Antibody variants against the endoribonuclease YbeY

A helical tyrosine, able to offer both an aromatic face and a hydrogen bond, marks the antibody site on our target, the endoribonuclease YbeY from Planctomycetia. All structures and effects here come from computing and comparing predicted interfaces, not from measurement.

Target sequence: MNPTDDQDLEFEDEAEGPPLEDFEVDVSDSQTHVPIDPQAARRLVETVLRGEGVAAASISLAFVDDPTIHRVNREYLDHDEPTDVISFVLSDEGDDRLSGELVVSTQTAARVASEVGAEPWNEVALYLVHGLLHLCGCDDLDEASAAEMRAREAAALARAGLANPFPLAAGPRPAP

Starting antibody Fv: VH: QVQLQESGPGLVKPSETLSLTCTVSGFSISGSHWHWVRQAPGKGLEWLGVIFSSGGTGYNTPFTSRLTISVDTSKNQFSLKLSSVTAADTAVYYCARQYSLAIYHWGQGTLVTVSS VL: EIVLTQSPDFQSVTPKEKVTITCRASQSDGFFLHWYQQKPDQSPKLLIKHASTLQSGIPSRFSGSGSGTDFTLTINSLEAEDAATYYCQQAGLSSVTFGQGTKLEIK

A model of the two together, with the target as the first chain:
């Protein structure tokens, strides 16, 4: 549940604090399949992007169920992508500040994590890393770029101190 | 910084076509969804339609027979044409940018008056 | 077709009061439910997306909540600059609907 539920603490003026300088991460959580800690998600985004050499970014994260991501996929697709994570690139190449939104199905993450015996959060983290690398310009459309994507995912998860959910090489099927 | 600027005639005669253009600067038009929204004097916001980054369109039901939204990527512009206007079409017209699932950027709005 | 009904249509409020504005949707989907503020003679401004996510640069006295078909925008300790009209908005497939608006005025 999002901590914005009718807060009684009046922290006026703190809304313009330090997070706006380098990395701004907004989290929207509209599902109950995997508990999401917004601060953990924020730390993961910062860790991945700093590891990719990104100095400044505005990232919006949305955690949703399968029906919702299916609607997003059908309504807003420019090309056919899988239904576990969708990336919206909102900055141009060369912009000083990377901007984008990731929509992640935690329902898919929970199911896959159960199938492979991984922690659900680590599966969500893999989808987040995958989406962030897409925002950074990586793709996985052919065998060579898919292998590069796998390697960069593994490196990013390691930097974040998270186990990679595919220790047995579940195959080269990346999220969309 | 993304900036949106509406342009077009401020006065249109009844039964004619209202034509507006939104010029987008600071961002490529082909990466977002682009909306037209209007607001009659003293009234609320009324969504007219959207052109998606894919080129598809969606129009609010009352306007489907009269409304055309189009994009010119070479000029980084998108446009509104509303045919057969009446005084009821007098409004401030806003162009707006949706990235992902919410509208983040709005133009300043341009008043169009439909009058003889 | 989605219909959004806001309540109240108008409210005269005293500074520092807690203000609650409701939006009832005819169909449930809070992920696509957003709130906008429009000050007199200005363009609308996004306050909250996905029912509860506060936008960067918006004061923390604003919050959003709700699920199903009932959504709430809350202003804790209203300030004079919050005098504006507030709209909820819901997007669907190839369609967008705004609520009729709630106008707040300072007493």
């Amino acid at each position: 549940m999002n901590p914005t539920d009718d807060q009684d603490l009046e922290f006026e003026d703190e809304a313009e604090g330090p997070p706006l300088e380098d990395f701004e991460v907004d989290v929207s959580d509209s599902q109950t399949h995997v508990p999401i800690d917004p601060q953990a998600a924020r730390r993961l985004v910062e860790t991945v992007l700093r590891g990719e050499g990104v100095a400044a970014a505005s990232i919006s994260l949305a955690f949703v169920d399968d029906p919702t991501i299916h609607r997003v996929n059908r309504e807003y697709l420019d090309h056919d992508e899988p239904t576990d994570v969708i990336s919206f690139v909102l900055s141009d190449e060369g912009d000083d500040r990377l901007s984008g939104e990731l929509v992640v199905s935690t329902q898919t993450a929970a199911r896959v994590a159960s199938e492979v015996g991984a922690e659900p959060w680590n599966e969500v983290a893999l989808y987040l890393v995958h989406g962030l690398l897409h925002l950074c310009g990586c793709d996985d459309l052919d065998e060579a770029s898919a292998a590069e994507m796998r390697a960069r995912e593994a490196a990013a998860l390691a930097r974040a101190g998270l186990a990679n959910p595919f220790p047995l090489a579940a195959g080269p099927r990346p999220a969309p | 910084q993304v900036q949106l600027q509406e342009s077009g005639p401020g006065l249109v005669k009844p039964s004619e076509t209202l034509s507006l253009t939104c010029t987008v600067s600071g961002f490529s038009i082909s990466g977002s969804h682009w909306h037209w929204v209007r607001q009659a004097p003293g009234k609320g916001l009324e969504w007219l339609g959207v052109i998606f980054s894919s080129g598809g369109t969606g129009y609010n039901t009352p306007f489907t027979s009269r409304l055309t939204i189009s994009v010119d990527t070479s000029k980084n512009q998108f446009s509104l044409k509303l045919s057969s206007v009446t005084a009821a079409d007098t409004a401030v017209y806003y162009c707006a940018r949706q990235y992902s699932l919410a509208i983040y950027h709005w133009g300043q709005g341009t008043l169009v008056t439909v009058s003889s | 077709e989605i219909v959004l009904t806001q309540s109240p249509d108008f409210q005269s409020v005293t500074p520092k009061e807690k203000v609650t504005i409701t939006c009832r949707a005819s169909q449930s989907d809070g992920f696509f439910l957003h709130w906008y503020q429009q000050k007199p003679d200005q363009s609308p401004k996004l306050l909250i997306k996905h029912a509860s996510t506060l936008q960067s640069g918006i004061p923390s006295r604003f919050s959003g909540s709700g699920s199903g078909t009932d959504f709430t925008l809350t202003i804790n300790s209203l300030e004079a600059e919050d005098a504006a009209t507030y709209y909820c908005q819901q997007a669907g497939l190839s369609s967008v609907t705004f609520g009729q608006g709630t106008k707040l005025e300072i007493k």

Numbering is sequential along each chain. Binder residues carry HC (heavy chain) or LC (light chain), and unprefixed residues belong to the target. Initially, HC Leu101 and LC Phe32 lie against the helix bearing Tyr76, HC Ser100 reaches strand residues Phe88 and Glu101, and HC Phe27 meets the Leu90 loop. Each variant is made from the best design so far, the parent sequence.

The first variant is HC Y99P/HC L101I/LC G92L. Beforehand, HC Tyr99 rests on Leu90, HC Leu101 touches Val72 and Tyr76, and LC Gly92 grazes Arg71 and Glu75. With these mutations, the modelled complex appears far more stable, and the variant becomes the parent sequence. The proline keeps Leu90, the isoleucine adds Phe88, and LC Leu92 remains peripheral. Nearby, HC Tyr104 gains a hydrogen bond to Glu101, and LC Phe31 reaches Val72 and Val103. A stiffer loop and better hydrophobic fit may contribute, but no single mutation can be credited.

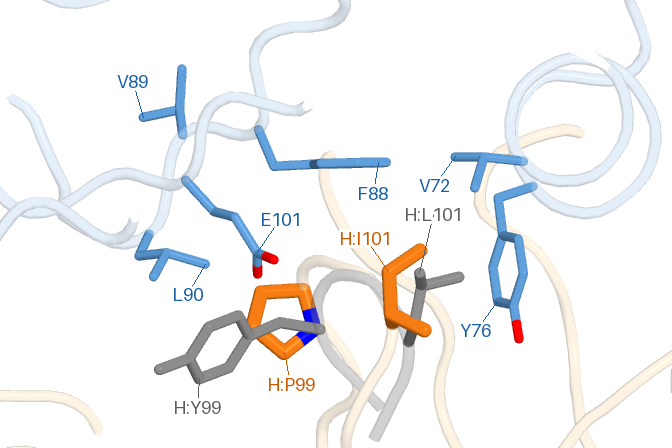
HC L101I/HC Y99P near Val72, Tyr76, Phe88 and Leu90, with old side chains gray, new ones orange and target residues blue. Only one of the repeated predictions is pictured each time, with dashes for its possible hydrogen bonds; a bond that most other predictions lack is treated as absent in the text.

LC S56H replaces a serine lightly touching Glu24 and Asp26. Predicted affinity is about level, and the parent sequence stays. Histidine lies against Glu24 through Asp26 and hydrogen bonds to Asp26 and Ser60, perhaps only repaying the cost of displacing water.

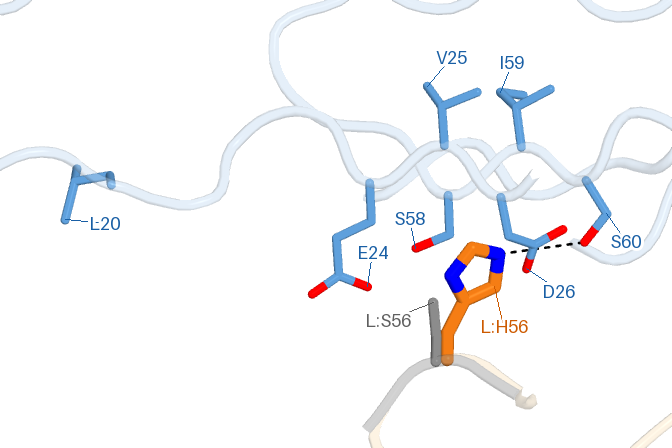
LC S56H near Glu24, Asp26 and Ser60.

HC H33A removes a histidine that leans on Tyr76 and hydrogen bonds to its backbone. This binder is predicted to perform like the parent sequence, which is retained. Alanine makes no lasting contact, suggesting that those interactions contribute little overall.

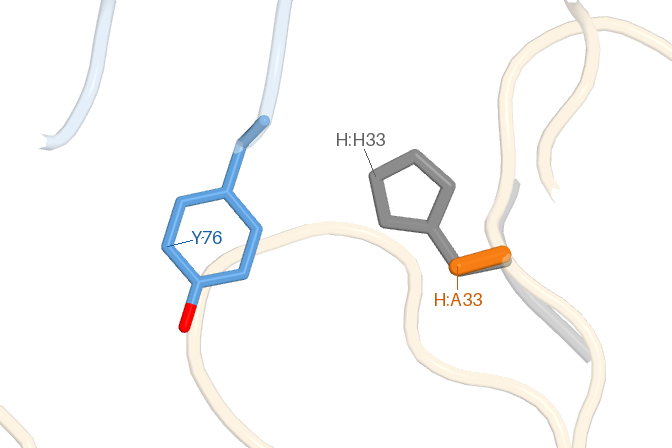
HC H33A beside Tyr76.

HC S28N/HC R97I/HC Y104H changes a serine with no stable contact, an arginine bonded to the Leu90 backbone, and a tyrosine engaging Leu90 and Glu101. The mutations make computed binding little different and are set aside. Both hydrogen bonds disappear, while HC Asn28 brushes Asp92 and HC Ser54 meets Asp78. The bonds seem dispensable, or their loss is offset.

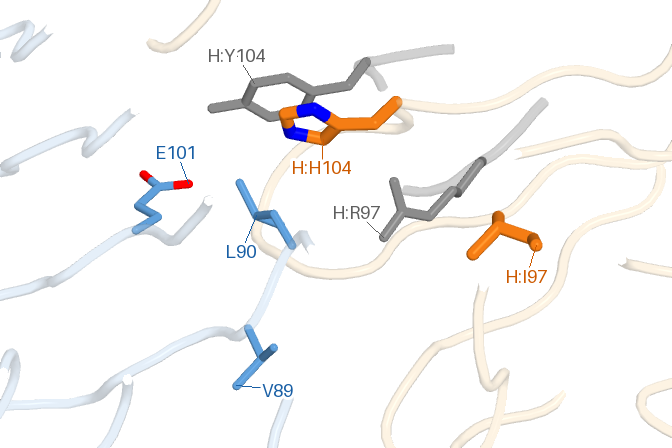
HC R97I/HC Y104H near Val89, Leu90 and Glu101.

In HC S100H/HC I101K/LC L54H, the outgoing serine contacts Phe88 and bonds to Glu101, the isoleucine touches Val72, Tyr76 and Phe88, and the leucine skims Asp26. Computed against the parent sequence, the outcome is strongly negative for binding. No reliable binding geometry emerges. Crowding at HC position 100 or a charge among hydrophobic residues could be responsible.

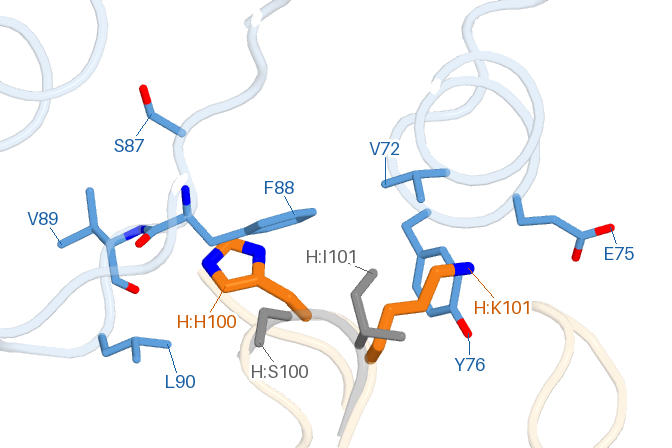
HC S100H/HC I101K overlaid on the parent pose, near Val72, Tyr76 and Phe88.

LC A91S alters an alanine whose backbone hydrogen bonds to Tyr76. Following this mutation, the predicted complex is more stable, and the serine is carried forward. It keeps the backbone bond and adds a side-chain bond to Tyr76, a plausible source of the gain. LC Asp29 also gains a bond to Thr68, and LC Leu93 shifts its packing from Glu75 to Tyr76.

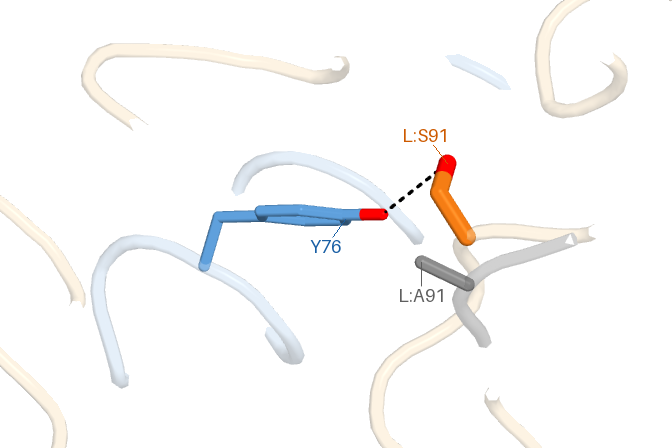
LC A91S beside Tyr76.

HC G56S adds a side chain where glycine has no persistent target contact. The modelled complex appears about as stable as before, so glycine stays. Serine likewise finds no partner, and the LC Asp29 bond to Thr68 lapses without evident cost.

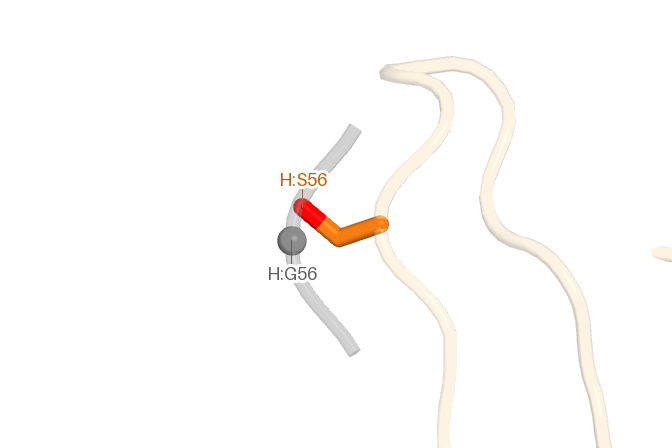
HC G56S, with no target residue near enough to draw.

HC R97L/HC Y104N/LC F31D replaces the arginine at the Leu90 backbone, the tyrosine at Leu90 and Glu101, and a phenylalanine nestled among Ala62, Val64, Thr68, Val72 and Val103. Predicted affinity falls sharply, and the binder cannot be placed with confidence. Since the two HC positions tolerated other mutations, the likeliest cause is aspartate's charge in a largely nonpolar patch.

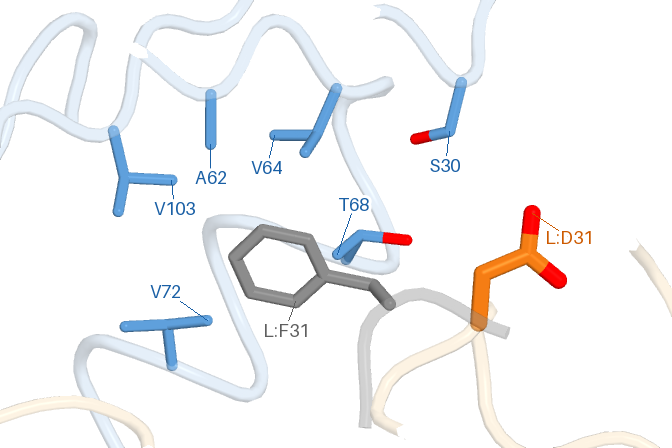
LC F31D among Ala62, Val64, Thr68, Val72 and Val103.

LC F31V changes only the phenylalanine in that patch. It makes predicted binding much weaker and leaves the binder's position uncertain. Hydrophobicity alone seems insufficient, as valine is probably too short to span strand and helix.

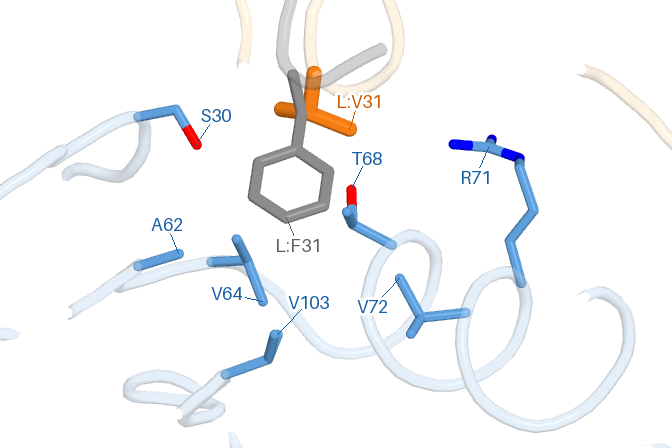
LC F31V near Ala62, Val64, Val72 and Val103.

HC S28Y/LC F31M/LC T53N exchanges the same phenylalanine, a serine grazing Asp92 and a threonine resting on Asp26. The computed outcome is strongly unfavorable for binding. The binder shifts, and although LC Asn53 bonds to the backbone of target Ser28, neither the tyrosine nor the methionine holds a contact. Flexible methionine may substitute poorly for a flat ring, though its effect is not isolated.

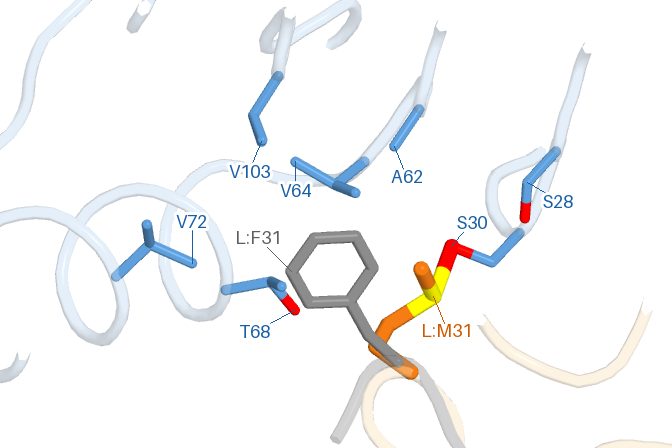
LC F31M near Ala62, Val64, Thr68 and Val103.

HC H33A returns, now alongside LC Ser91, again removing the histidine at Tyr76. The predicted complex is about equally stable, and the parent sequence stands. Alanine loses the packing and backbone bond, which again appear dispensable.

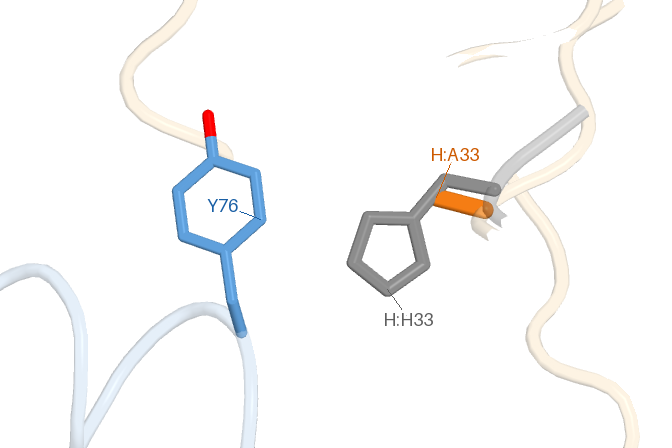
HC H33A next to Tyr76.

HC S28K/HC P99W/HC I101V changes the serine near Asp92, the proline on Leu90, and the isoleucine touching Val72, Tyr76 and Phe88. The modelled complex appears far less stable than that of the parent sequence. Lysine remains marginal and tryptophan adds Gly100, but valine retains only Tyr76, and LC Ser91 loses its side-chain bond. Excess bulk at HC position 99, too little at 101, or both may spoil the fit.

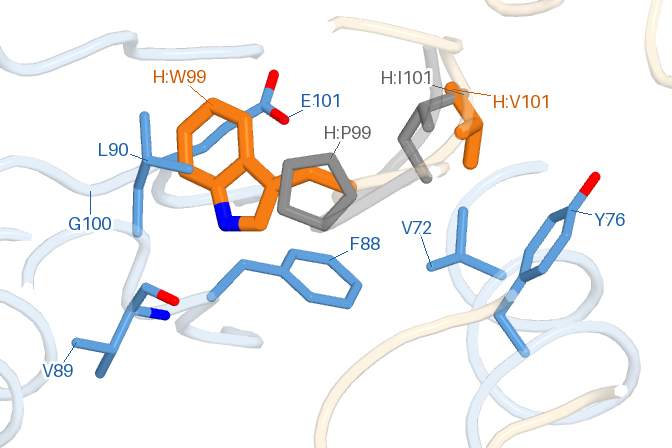
HC P99W/HC I101V near Val72, Tyr76, Phe88, Leu90 and Gly100.

HC S100R replaces the serine that sits against Phe88 and hydrogen bonds to Glu101. Expected affinity drops steeply, with no dependable arrangement of the complex. Arginine could in principle pair with glutamate, but probably lacks room here.

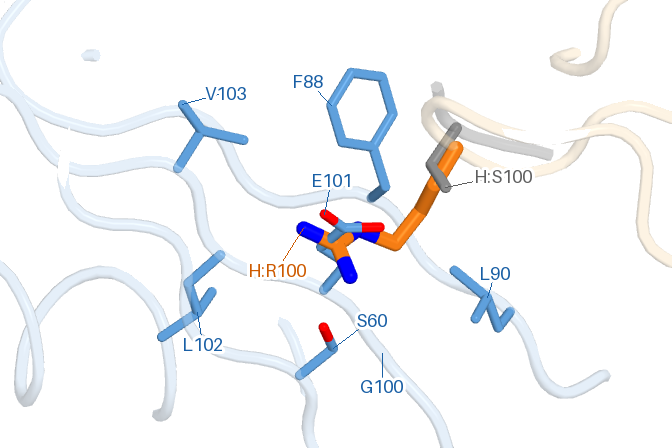
HC S100R overlaid on the parent pose, near Phe88 and Glu101.

HC S100W puts tryptophan in place of that serine at Phe88 and Glu101. This binder is predicted to underperform the parent sequence by a wide margin. Tryptophan still bonds to Glu101 and adds Val72 and Ile86, but HC Ile101 loses Phe88 and HC Arg97 releases the Leu90 backbone. The large ring seems to gain contacts at its neighbors' expense.

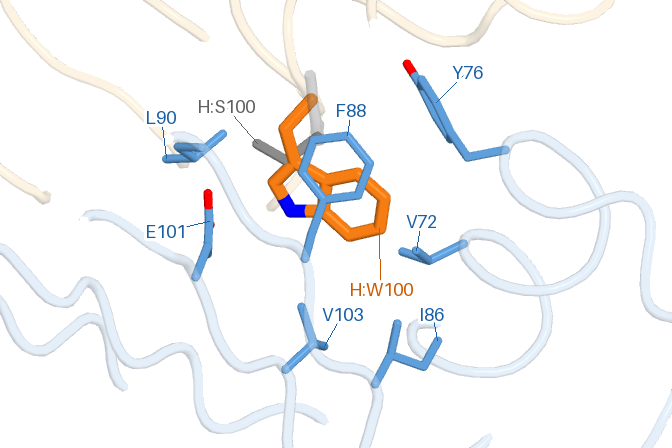
HC S100W among Val72, Ile86, Phe88 and Glu101.

LC S91I replaces the serine that bonds to Tyr76 through both backbone and side chain. The mutation makes predicted binding weaker, so serine stays. Only the backbone bond survives, and the neighboring contacts gained with serine disappear, supporting a role for the hydroxyl.

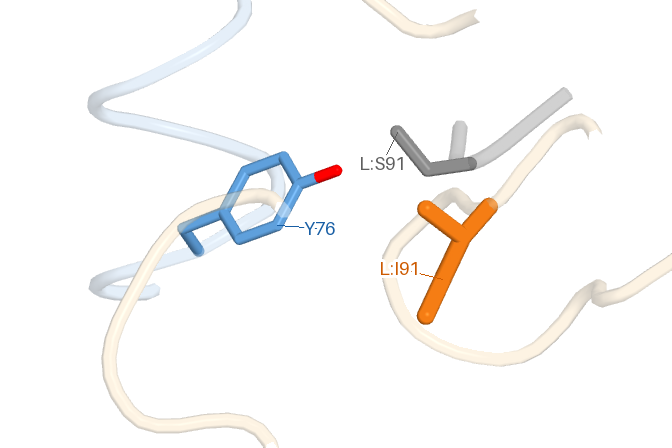
LC S91I beside Tyr76.

HC F52S removes a phenylalanine that only brushes Glu75. The computed outcome is positive for binding, and this variant becomes the parent sequence. Serine has no lasting target contact, while LC Leu92 settles against Glu75 and HC His33 loses its bond to the Tyr76 backbone. These contacts do not clearly explain the gain.

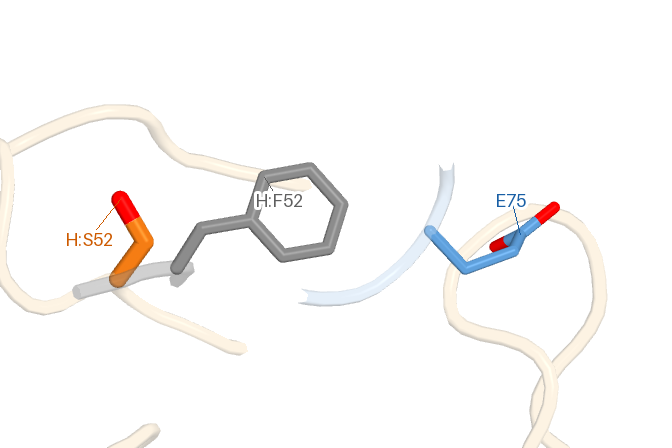
HC F52S near Glu75.

HC Y104K/LC D29V/LC L92D replaces the tyrosine at Leu90 and Glu101, an aspartate bonded to Thr68 and salt-bridged to Arg71, and a leucine against Arg71 and Glu75. Following these mutations, the predicted complex is far less stable and has no trustworthy geometry. Losing the salt bridge or placing an acid beside Glu75 may contribute, but the effects cannot be separated.

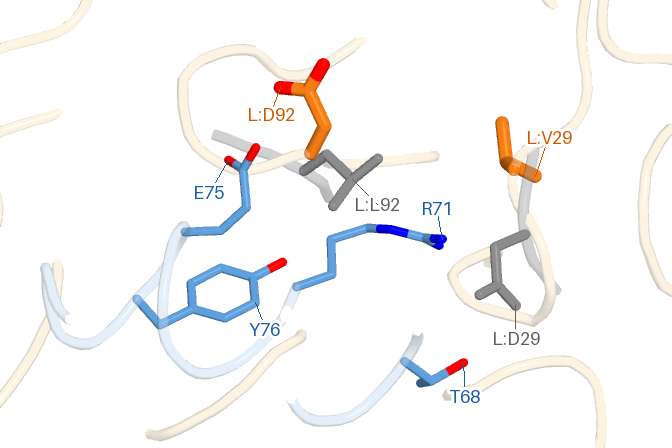
LC D29V/LC L92D overlaid on the parent pose, near Thr68, Arg71 and Glu75.

The best design overall carries HC F52S/HC Y99P/HC L101I/LC A91S/LC G92L and is predicted to bind far better than the start, with a confidently modelled interface.

Final sequence: VH: QVQLQESGPGLVKPSETLSLTCTVSGFSISGSHWHWVRQAPGKGLEWLGVISSSGGTGYNTPFTSRLTISVDTSKNQFSLKLSSVTAADTAVYYCARQPSIAIYHWGQGTLVTVSS VL: EIVLTQSPDFQSVTPKEKVTITCRASQSDGFFLHWYQQKPDQSPKLLIKHASTLQSGIPSRFSGSGSGTDFTLTINSLEAEDAATYYCQQSLLSSVTFGQGTKLEIK

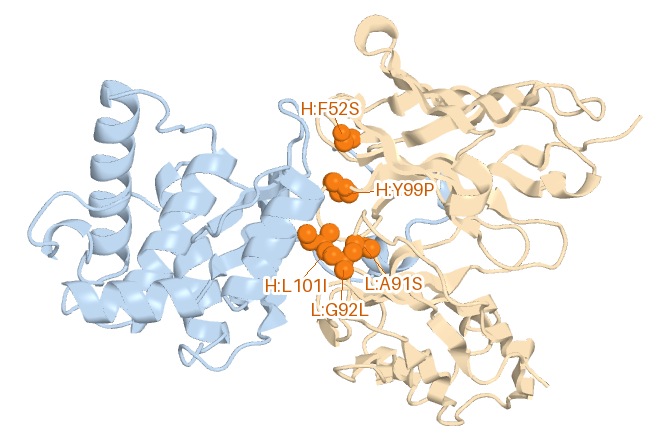
The whole final complex, with the target pale blue, the binder pale orange and side chains that differ from the start as orange spheres.

For this target, the predictions favor an aromatic ring at LC 31 to cover the patch around Val64 and Val72, and small hydroxyl side chains at HC 100 and LC 91 to bond with Glu101 and Tyr76, respectively. As a group, they favor proline at HC 99 on Leu90, isoleucine at HC 101 among Val72, Tyr76 and Phe88, and leucine at LC 92 along the helix. Serine is preferred to phenylalanine at HC 52, and an acid at LC 29 facing Arg71 is worth keeping, though on less direct evidence. HC 33, HC 56 and LC 56 tolerate the mutations tried. The predictions argue against bulk at HC 100, loss of the LC 31 ring or LC 91 hydroxyl and, more tentatively, charges at the hydrophobic contacts.